# Nanobody edits against a Nudix hydrolase domain: questions and answers

The target is a Nudix hydrolase domain-containing protein from Bacillales.

Target sequence: MKKHRIRPTALILRDRHVLLIEYEENGEQHYNLPGGGLKKGETLIEGLVRELREEANVQAEVGPIAFIYEFHPLHQSGDYSPDERPSLHIVFACTLPEEQVPELPLNPDPMQVGVRWVPLHELGSLVLYPNIADYILKFADNPTVLPLIEDKYLQSYERRS

Starting nanobody, numbered sequentially along the chain: QVQLVESGGGLVQAGGSLRLSCAASGIDIQFAAMAWYRQDPGKQRALVARITYRGSTNYDDSVKGRFTISRDNAKNTVHLQMNSLKPEDTAVYYCNADLTWADRSYWGQGTQVTVSS

The two are predicted to dock like this:
């Protein structure tokens, strides 16, 4: 099994909304926080700044770590392949200046169809990967140190109904 | 309920020192930028010193080299060490906690510093 991929990730909040990346695959929509895999030679902050430009065409002020999430394919709540690479998502609270307007980049990932401000109260009705809406709400309402968020304890969407 | 409670103000002779303290409750200051502001009668509050959540500091020119801001996240406190005090440092000093990523800002009720000549 490969070692964990490190994924700097942004939690961008404004006016009780969170910025999400919208994907569509096989007619189904899902959402992620902005972010992606760290490249060789980058610090976490450099990787995050690059991902925000690549996915949302914005430059944000990077703040404190909000929480950390681990995916491990052998200890998951979902149905990902056991060959899937494990990952560690380091989620930074970020501030986006008002003049920075998120938008779909010129060369988006083929499955990326949008960049959206989503009201916090609507997060529970979306397919968000990982399923961390409750942690986003908790941090937004009362910032505190959270224990490591492990995928195996998250509610899978296949068990929602 | 977020509260910032300042202490350590008072009367001091010119050339003396004071240490202001700000105790926070209801928030964890490790997620905030912390600052001290001063207010003179009839004027708006002015920044004196600021410390980011990562420890980077910024000072008003009039206090550089004399004042030091510091934070103790474990005790949820921030301090302002005020050395070589001058009569013009006389003001009400306010503690501020700024969670800019959440559009939230909190203020204490202030502590009086009076420097006599």
């Amino acid at each position: 099994m490969k070692k964990h991929r490190i994924r700097p990730t942004a939690l961008i909040l404004r006016d009780r909304h969170v910025l999400l990346i919208e994907y569509e695959e096989n007619g189904e929509q899902h959402y992620n926080l902005p972010g992606g895999g760290l490249k060789k030679g980058e610090t976490l902050i450099e990787g995050l700044v690059r991902e925000l430009r690549e996915e949302a065409n914005v430059q944000a002020e990077v703040g404190p770590i909000a929480f950390i999430y681990e995916f491990h394919p052998l200890h998951q709540s979902g149905d990902y392949s056991p060959d899937e690479r494990p990952s560690l998502h380091i989620v930074f609270a970020c501030t986006l200046p008002e003049e920075q307007v998120p938008e779909l980049p010129l060369n988006p990932d083929p499955m990326q169809v949008g960049v959206r401000w989503v009201p916090l109260h609507e997060l529970g009705s979306l397919v968000l990967y990982p399923n961390i809406a409750d942690y986003i709400l908790k941090f937004a309402d009362n910032p505190t140190v959270l224990p490591l968020i492990e995928d195996k304890y998250l509610q899978s969407y296949e068990r929602r109904s | 309920q977020v509260q910032l409670v300042e202490s350590g103000g008072g009367l001091v002779q010119a050339g003396g020192s004071l240490r202001l303290s700000c105790a926070a409750s209801g928030i964890d200051i490790q997620f905030a930028a912390m600052a001290w502001y001063r207010q003179d009668p009839g004027k708006q509050r002015a920044l004196v010193a600021r410390i980011t959540y990562r420890g980077s500091t910024n000072y008003d020119d009039s206090v550089k080299g004399r004042f030091t801001i510091s934070r103790d996240n474990a005790k949820n406190t921030v301090h302002l060490q005020m050395n070589s005090l001058k009569p013009e440092d006389t003001a009400v000093y306010y503690c501020n906690a700024d969670l800019t990523w959440a559009d939230r800002s909190y203020w204490g009720q202030g502590t009086q510093v009076t420097v006599s000549s």

Every structure here, and every rise, fall or lack of change in binding, is a computed estimate, not a laboratory measurement.

## Phe31His + Tyr53Leu + Arg54Tyr + Trp101Ser

Assess whether Phe31His + Tyr53Leu + Arg54Tyr + Trp101Ser damages predicted binding to the target. In the parent, Phe31 in CDR1 packs against the target's Pro64, Phe139, Pro143, Thr144 and Val145. In CDR2, the Tyr53 side chain hydrogen-bonds to the backbone of Val62 and Gly63 and lies on Gly63 and Pro64, while Arg54 only grazes Ile45. Trp101 in CDR3 covers Leu13, Pro64, Ala93, Phe139 and Pro143, and its backbone bonds to Thr95.

Result: It does; predicted binding suffers, and the parent stays. The model finds no reliable placement for the new side chains. Three aromatic residues leave a largely nonpolar surface at once, which probably hurts, though no single edit can be blamed.

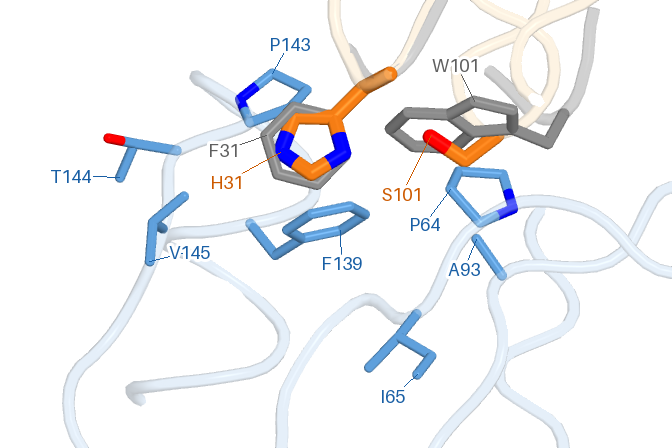
Close-up of Trp101Ser and Phe31His laid onto the earlier design's pose, with the old side chains gray, the new ones orange and target residues, including Pro64, Phe139 and Pro143, blue. The close-ups each come from a single predicted structure, whose polar contacts are dashed; only those that persist from model to model count as bonds in the text.

## Gln30Leu + Trp101Phe

In what direction, if any, would Gln30Leu + Trp101Phe move predicted binding? Gln30 in CDR1 sits at the edge of the interface, near the target's Pro64 and Val145. Trp101 is the broad CDR3 contact described above.

Result: Upward; this variant is predicted to bind better and becomes the parent. Phe101 now packs on Val62, Gly63, Pro64, Ala93, Cys94, Thr95 and Phe139. Ala102 gains contact with Phe139 and Pro143, and the backbone of Gly26 bonds to Asn142, while Tyr53 loses its bond to Val62. A smaller aromatic ring may suit this pocket better, but Leu30 shares any credit.

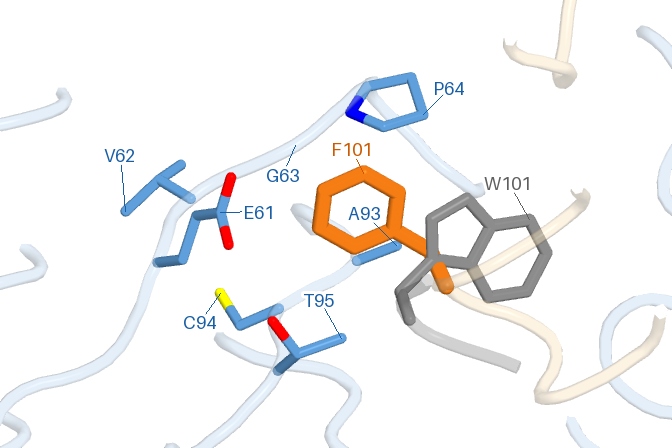
Close-up of Trp101Phe with the target's Val62, Gly63, Pro64, Ala93, Cys94 and Thr95.

## Phe31Lys + Tyr53Asp + Leu99Lys + Phe101Met

Does the Phe31Lys + Tyr53Asp + Leu99Lys + Phe101Met variant bind the target less well than the parent, as predicted? Phe31 and Phe101 fill the nonpolar surface, Tyr53 bonds to the backbone of Gly63 and packs on Gly63 and Pro64, and Leu99 in CDR3 rests on Pro143.

Result: Yes, far less well by prediction, so the parent is kept. None of the four new side chains is placed with confidence. Putting three charges where nonpolar or aromatic groups had been is a likely cause, though the edits cannot be separated.

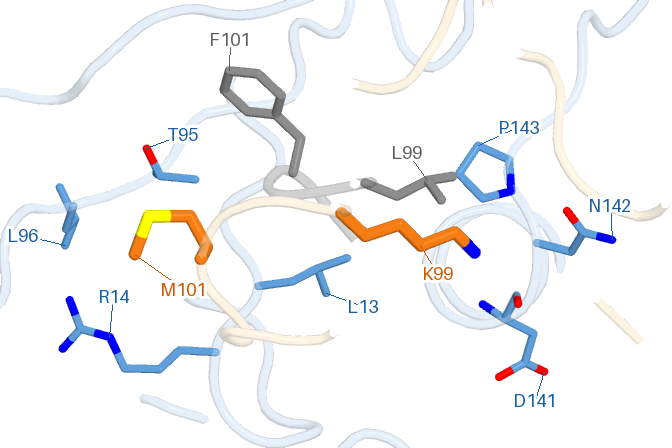
Close-up of Phe101Met and Leu99Lys laid onto the earlier design's pose, with target residues including Leu13, Thr95 and Pro143.

## Gly26Ser + Tyr53His

Rate Gly26Ser + Tyr53His as positive, negative or null for predicted affinity. Gly26 in CDR1 makes its backbone bond to the target's Asn142; Tyr53 makes its side-chain bond to the backbone of Gly63 and packs on Gly63 and Pro64.

Result: Negative, most likely; the parent stands. Ser26 has no steady contact. His53 still packs on Gly63 and Pro64 but loses the hydrogen bond, and Phe101 shifts, gaining Pro143 while giving up Val62, Gly63 and Cys94. Histidine's smaller, more polar ring may suit this spot less well than tyrosine's, but Gly26Ser may contribute too.

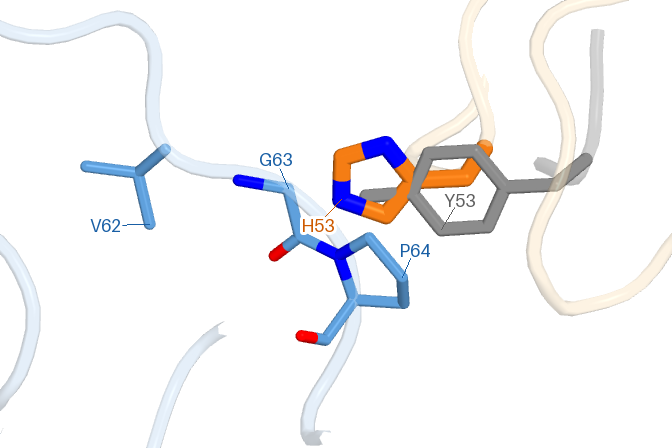
Close-up of Tyr53His with the target's Val62, Gly63 and Pro64.

## Tyr53Phe + Ala102Val

Assess whether Tyr53Phe + Ala102Val damages predicted binding. Tyr53 has the contacts just described, and Ala102 in CDR3 packs on the target's Phe139, Ala140 and Pro143.

Result: It doesn't; predicted binding improves, and this variant becomes the parent. Phe53 keeps its packing without the hydrogen bond, and Val102 touches the same three residues as alanine did. Phe101 loses Val62 and Phe139, and Arg104 loses a salt bridge with Asp141. The gain may come from more nonpolar surface at either position, since the two edits are not tested apart.

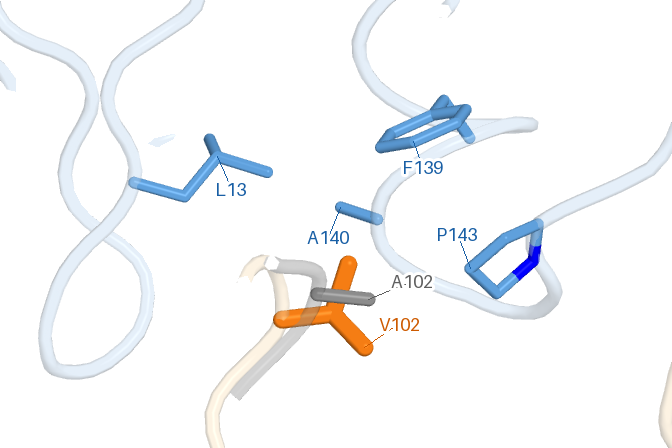
Close-up of Ala102Val with the target's Leu13, Phe139, Ala140 and Pro143.

## Leu99Ile + Thr100Val + Phe101Leu + Asp103Glu

In what direction, if any, would Leu99Ile + Thr100Val + Phe101Leu + Asp103Glu move predicted binding? All four lie in CDR3. Leu99 packs on Pro143, Thr100 skirts Thr95, and Phe101 covers Gly63, Pro64, Ala93, Cys94 and Thr95. The Asp103 side chain bonds to the backbone of the target's Asp15, despite the like charge beside it.

Result: Downward, by prediction; the parent is unchanged. Leu101 reaches Leu13 and Phe139 but leaves Gly63 and Pro64. Glu103 keeps the Asp15 bond and adds packing on Arg14, and Asp28 gains a bond to Thr144. Arg104 loses its bond to the backbone of Ala140. Losing the aromatic ring at 101 is a plausible cause, not an isolated one.

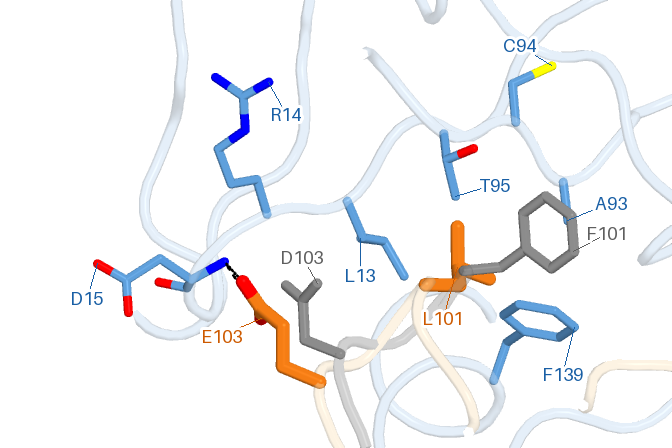
Close-up of Phe101Leu and Asp103Glu with target residues including Leu13, Arg14, Asp15 and Phe139.

## Asp28Thr + Leu99Gln

Does the Asp28Thr + Leu99Gln variant bind the target less well than the parent, as predicted? Asp28 in CDR1 sits lightly near Pro143 and Val145; Leu99 rests on Pro143.

Result: No, just as well by prediction, and the parent is kept. Thr28 stays at the margin, near Pro143 and Thr144, and Gln99 still packs on Pro143. Glutamine probably has enough length to preserve that contact.

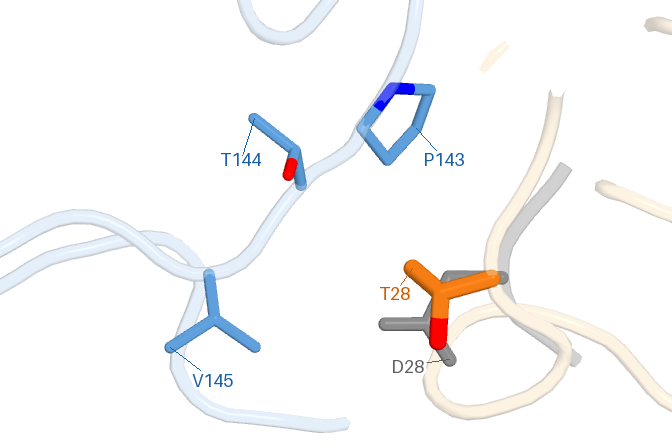
Close-up of Asp28Thr with the target's Pro143, Thr144 and Val145.

## Phe31Met + Leu99Phe + Thr100Ile + Phe101Ser

Rate Phe31Met + Leu99Phe + Thr100Ile + Phe101Ser as positive, negative or null for predicted affinity. Phe31 and Phe101 supply the broadest packing, Leu99 touches Pro143, and Thr100 lies beside Thr95.

Result: Negative, most likely, and by a large margin; the parent remains. The new side chains have no dependable placement. Serine at 101 is small and polar where a large nonpolar ring had been, a probable but unisolated cause.

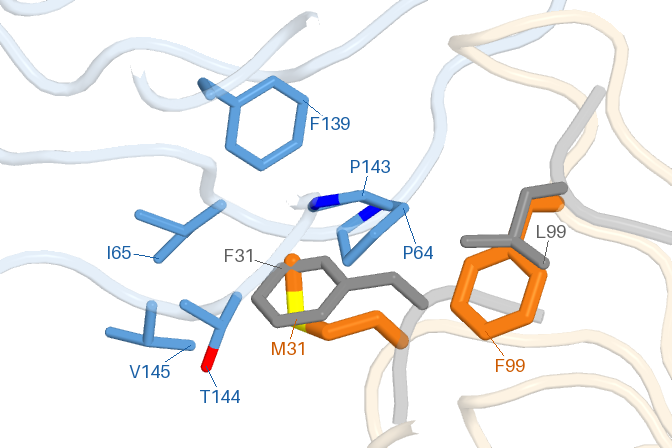
Close-up of Phe31Met and Leu99Phe with target residues including Pro64, Phe139 and Pro143.

## Phe31Trp + Phe101Leu

Assess whether Phe31Trp + Phe101Leu damages predicted binding. Phe31 packs on the target's Pro64, Phe139, Pro143, Thr144 and Val145, and Phe101 on Gly63, Pro64, Ala93, Cys94 and Thr95.

Result: It does; predicted binding suffers badly, and the parent stays. Neither new residue is confidently placed. Tryptophan may be too large for the space phenylalanine fills, but Phe101Leu clouds the inference.

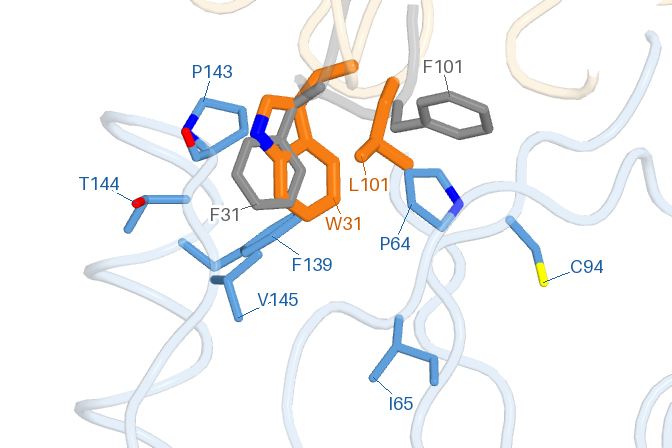
Close-up of Phe31Trp and Phe101Leu with target residues including Pro64, Cys94, Phe139 and Pro143.

## Gly26Asn + Asp103Gly

In what direction, if any, would Gly26Asn + Asp103Gly move predicted binding? Gly26 now only brushes Asn142, while the Asp103 side chain bonds to the backbone of Asp15, close to that residue's like charge.

Result: No direction; it stays put by prediction, as does the parent. Asn26 makes a backbone bond to Asn142, Gly103 has no steady contact, and Arg104 forms a salt bridge with Asp141. These gains may offset the lost Asp103 bond.

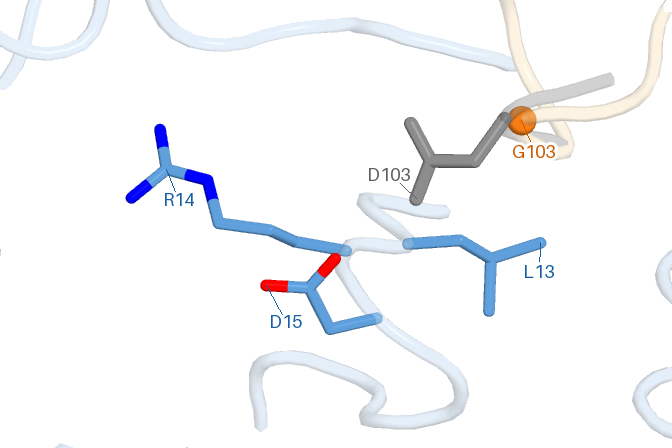
Close-up of Asp103Gly with the target's Leu13, Arg14 and Asp15.

## Thr100Leu + Phe101Leu

Does the Thr100Leu + Phe101Leu variant bind the target less well than the parent, as predicted? Thr100 only skims Thr95, next to the broad packing of Phe101.

Result: Yes, less well by prediction; the parent holds. Leu100 finds no steady contact, and Leu101 keeps Thr95, adds Phe139 and loses the rest. Asp28 and Leu30 gain contacts with Thr144 and Pro64, but Leu99 leaves Pro143. Leucine's smaller, nonaromatic side chain probably covers too little at 101.

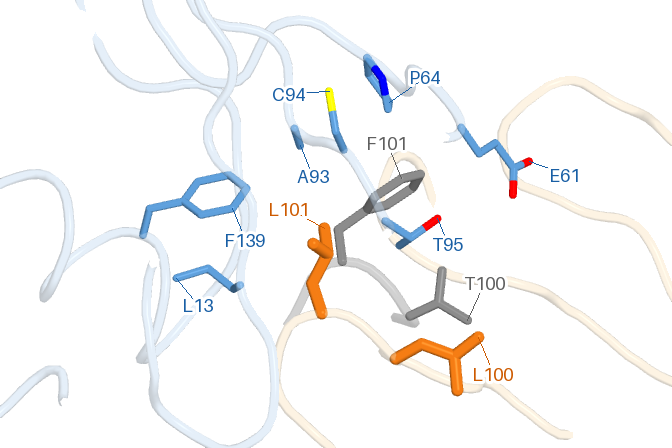
Close-up of Phe101Leu and Thr100Leu with target residues including Pro64, Ala93, Thr95 and Phe139.

## Phe53Leu + Phe101Pro

Rate Phe53Leu + Phe101Pro as positive, negative or null for predicted affinity. Phe53 packs on Gly63 and Pro64, and Phe101 shares that area while reaching Ala93, Cys94 and Thr95.

Result: Negative, most likely, and strongly so; the parent is retained. Neither replacement has a trustworthy position. Two aromatic rings are lost together, and proline's rigidity may also disturb CDR3.

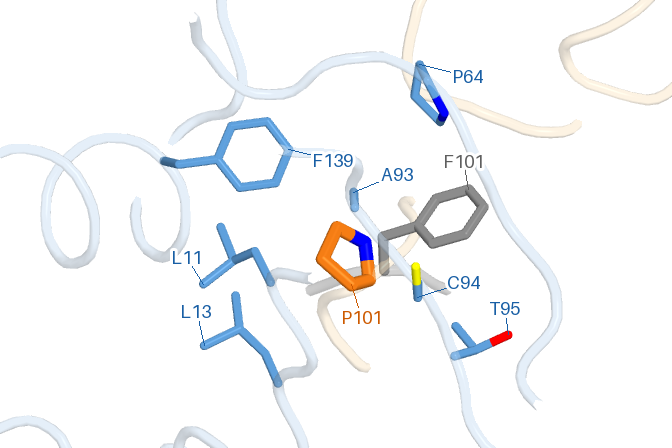
Close-up of Phe101Pro laid onto the earlier design's pose, with target residues including Leu13, Pro64, Ala93 and Phe139.

## Ile27Ser + Asp28Trp

Assess whether Ile27Ser + Asp28Trp damages predicted binding. Both sit in CDR1 at the rim: Ile27 near the target's Asn142, Asp28 near Pro143 and Val145.

Result: It does; predicted binding suffers greatly, and the parent stays. Ser27 lies near Thr144 and Trp28 near Pro143, both only lightly. These small changes do not explain so large a drop.

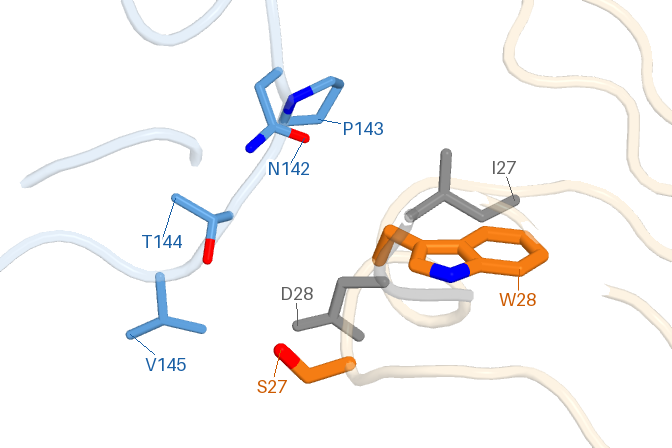
Close-up of Asp28Trp and Ile27Ser with the target's Asn142, Pro143, Thr144 and Val145.

## Phe31Gln + Leu99Phe + Phe101Leu + Arg104Ser

In what direction, if any, would Phe31Gln + Leu99Phe + Phe101Leu + Arg104Ser move predicted binding? The first three replace packing residues. The Arg104 side chain in CDR3 bonds to the backbone of Ala140 and Asp141 and packs on Asp141, though the target's Arg16 is a like charge nearby.

Result: Downward, by a large predicted margin; the parent is unchanged. No new side chain is placed reliably. Losing aromatic packing and the arginine's bonds together plausibly accounts for it, in unknown shares.

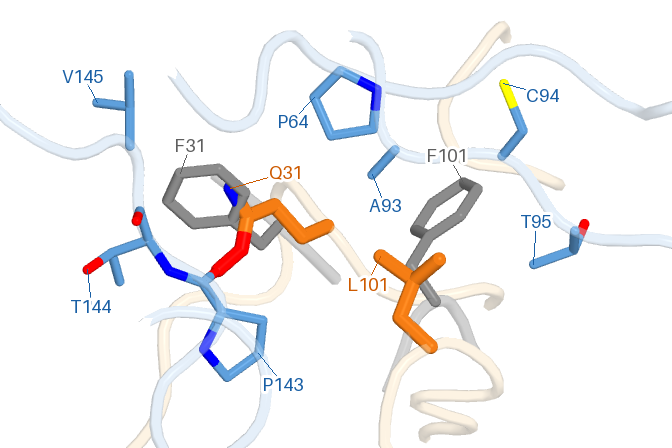
Close-up of Phe101Leu and Phe31Gln with target residues including Pro64, Ala93, Pro143 and Val145.

## Thr100Phe + Asp103Asn

Does the Thr100Phe + Asp103Asn variant bind the target less well than the parent, as predicted? Thr100 grazes Thr95; Asp103 has its side-chain bond to the backbone of Asp15.

Result: Yes, far less well by prediction, so the parent stays. Phe100 packs on Thr95, but Asn103 merely approaches Asp15. Asp28 bonds to Thr144 and Phe31 reaches Ala66, while Val102 leaves Phe139. The contacts do not account for the size of the loss; phenylalanine's bulk at 100 is one possibility.

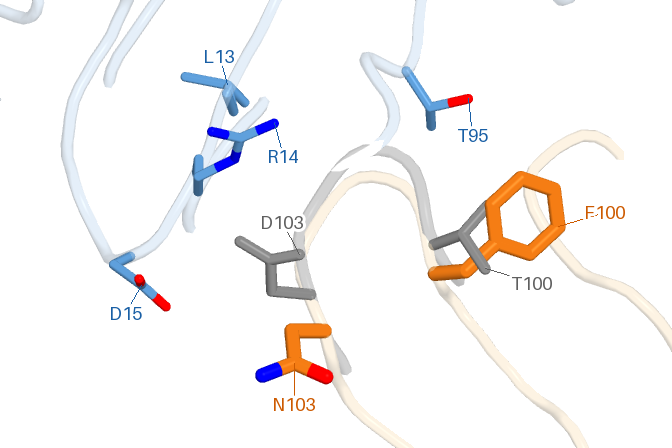
Close-up of Asp103Asn and Thr100Phe with the target's Leu13, Arg14, Asp15 and Thr95.

## Gly26Asn + Arg54Asn + Leu99Gln + Thr100Val

Rate Gly26Asn + Arg54Asn + Leu99Gln + Thr100Val as positive, negative or null for predicted affinity. Gly26 lies near Asn142, the Arg54 side chain bonds to the backbone of Val62, Leu99 packs on Pro143, and Thr100 skims Thr95.

Result: Positive, most likely; this variant becomes the parent. Asn54 sits lightly near Glu61, Gln99 holds Pro143, and Val100 now packs on Thr95. Asp28 bonds to Thr144 and Leu30 packs on Pro64, though Val102 loses Phe139 and Arg104 its packing on Asp141. Valine's nonpolar surface may help, but the four edits share the credit.

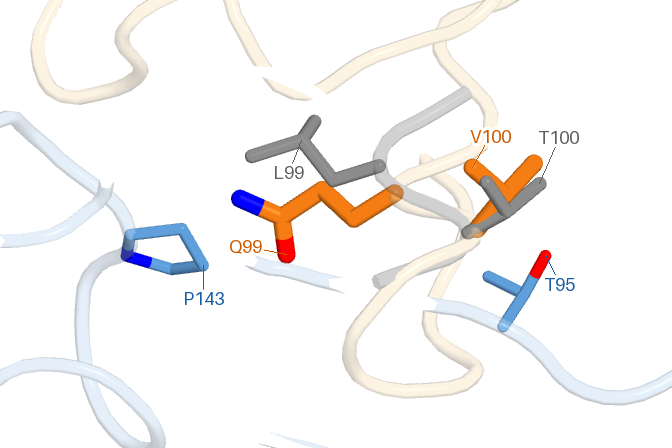
Close-up of Leu99Gln and Thr100Val with the target's Thr95 and Pro143.

## Phe31Met + Phe101Trp

Assess whether Phe31Met + Phe101Trp damages predicted binding. Phe31 now also packs on Ile65, Ala66 and Ala93, and Phe101 still covers Gly63, Pro64, Ala93, Cys94 and Thr95.

Result: It does; predicted binding suffers severely, and the parent stands. Met31 loses those three added contacts, while Trp101 keeps its set and adds Val62. Leu30 leaves Pro64 and Phe53 leaves Glu61. Methionine's lack of an aromatic ring may matter, but the pair is not separated.

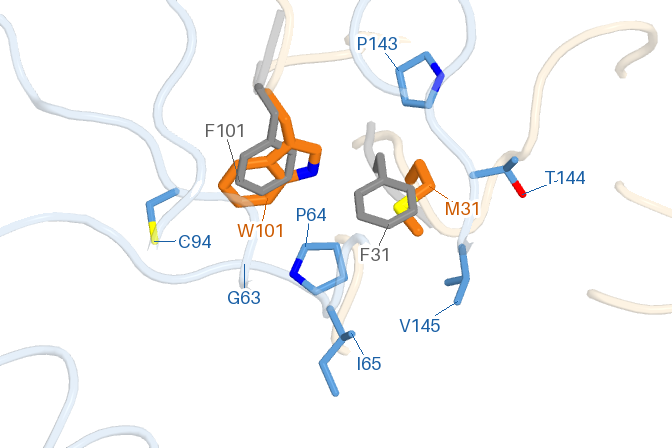
Close-up of Phe31Met and Phe101Trp with target residues including Gly63, Pro64, Ile65 and Pro143.

## The final design

The overall best is the variant carrying Gly26Asn + Arg54Asn + Leu99Gln + Thr100Val on top of the earlier gains. It is predicted to bind far better than the starting nanobody.

Final sequence: QVQLVESGGGLVQAGGSLRLSCAASNIDILFAAMAWYRQDPGKQRALVARITFNGSTNYDDSVKGRFTISRDNAKNTVHLQMNSLKPEDTAVYYCNADQVFVDRSYWGQGTQVTVSS

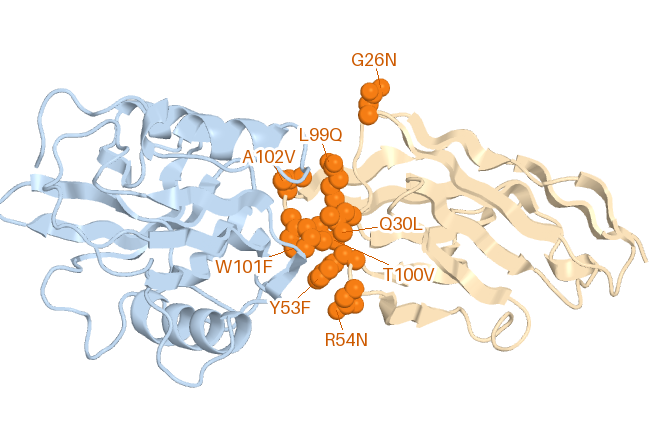
The whole final complex, with the target pale blue, the binder pale orange and the side chains that differ from the start shown as orange spheres.

## What does this target want from a binder?

The predictions favor aromatic packing on the nonpolar surface around the target's Pro64, Ala93, Phe139 and Pro143. Phenylalanine is favored at 31 and 101: every variant that replaces either one falls, though never through a single edit. At 53, phenylalanine or tyrosine serves, while histidine, leucine and aspartate appear only in weaker variants.

Around this core, Val102 appears in a gain, and position 99 accepts leucine or glutamine against Pro143. Valine at 100 is less certain, appearing in one weaker variant and one stronger one; phenylalanine there accompanies a large loss. Arg104 is worth keeping for its bonds to the target's backbone, although its only replacement came with three other edits. Asp103 seems less essential, since glycine is tolerated alongside Asn26.

What the predictions advise against is charge or small polar groups in the aromatic positions, and tryptophan at 28, with the doubt that every variant changes more than one residue.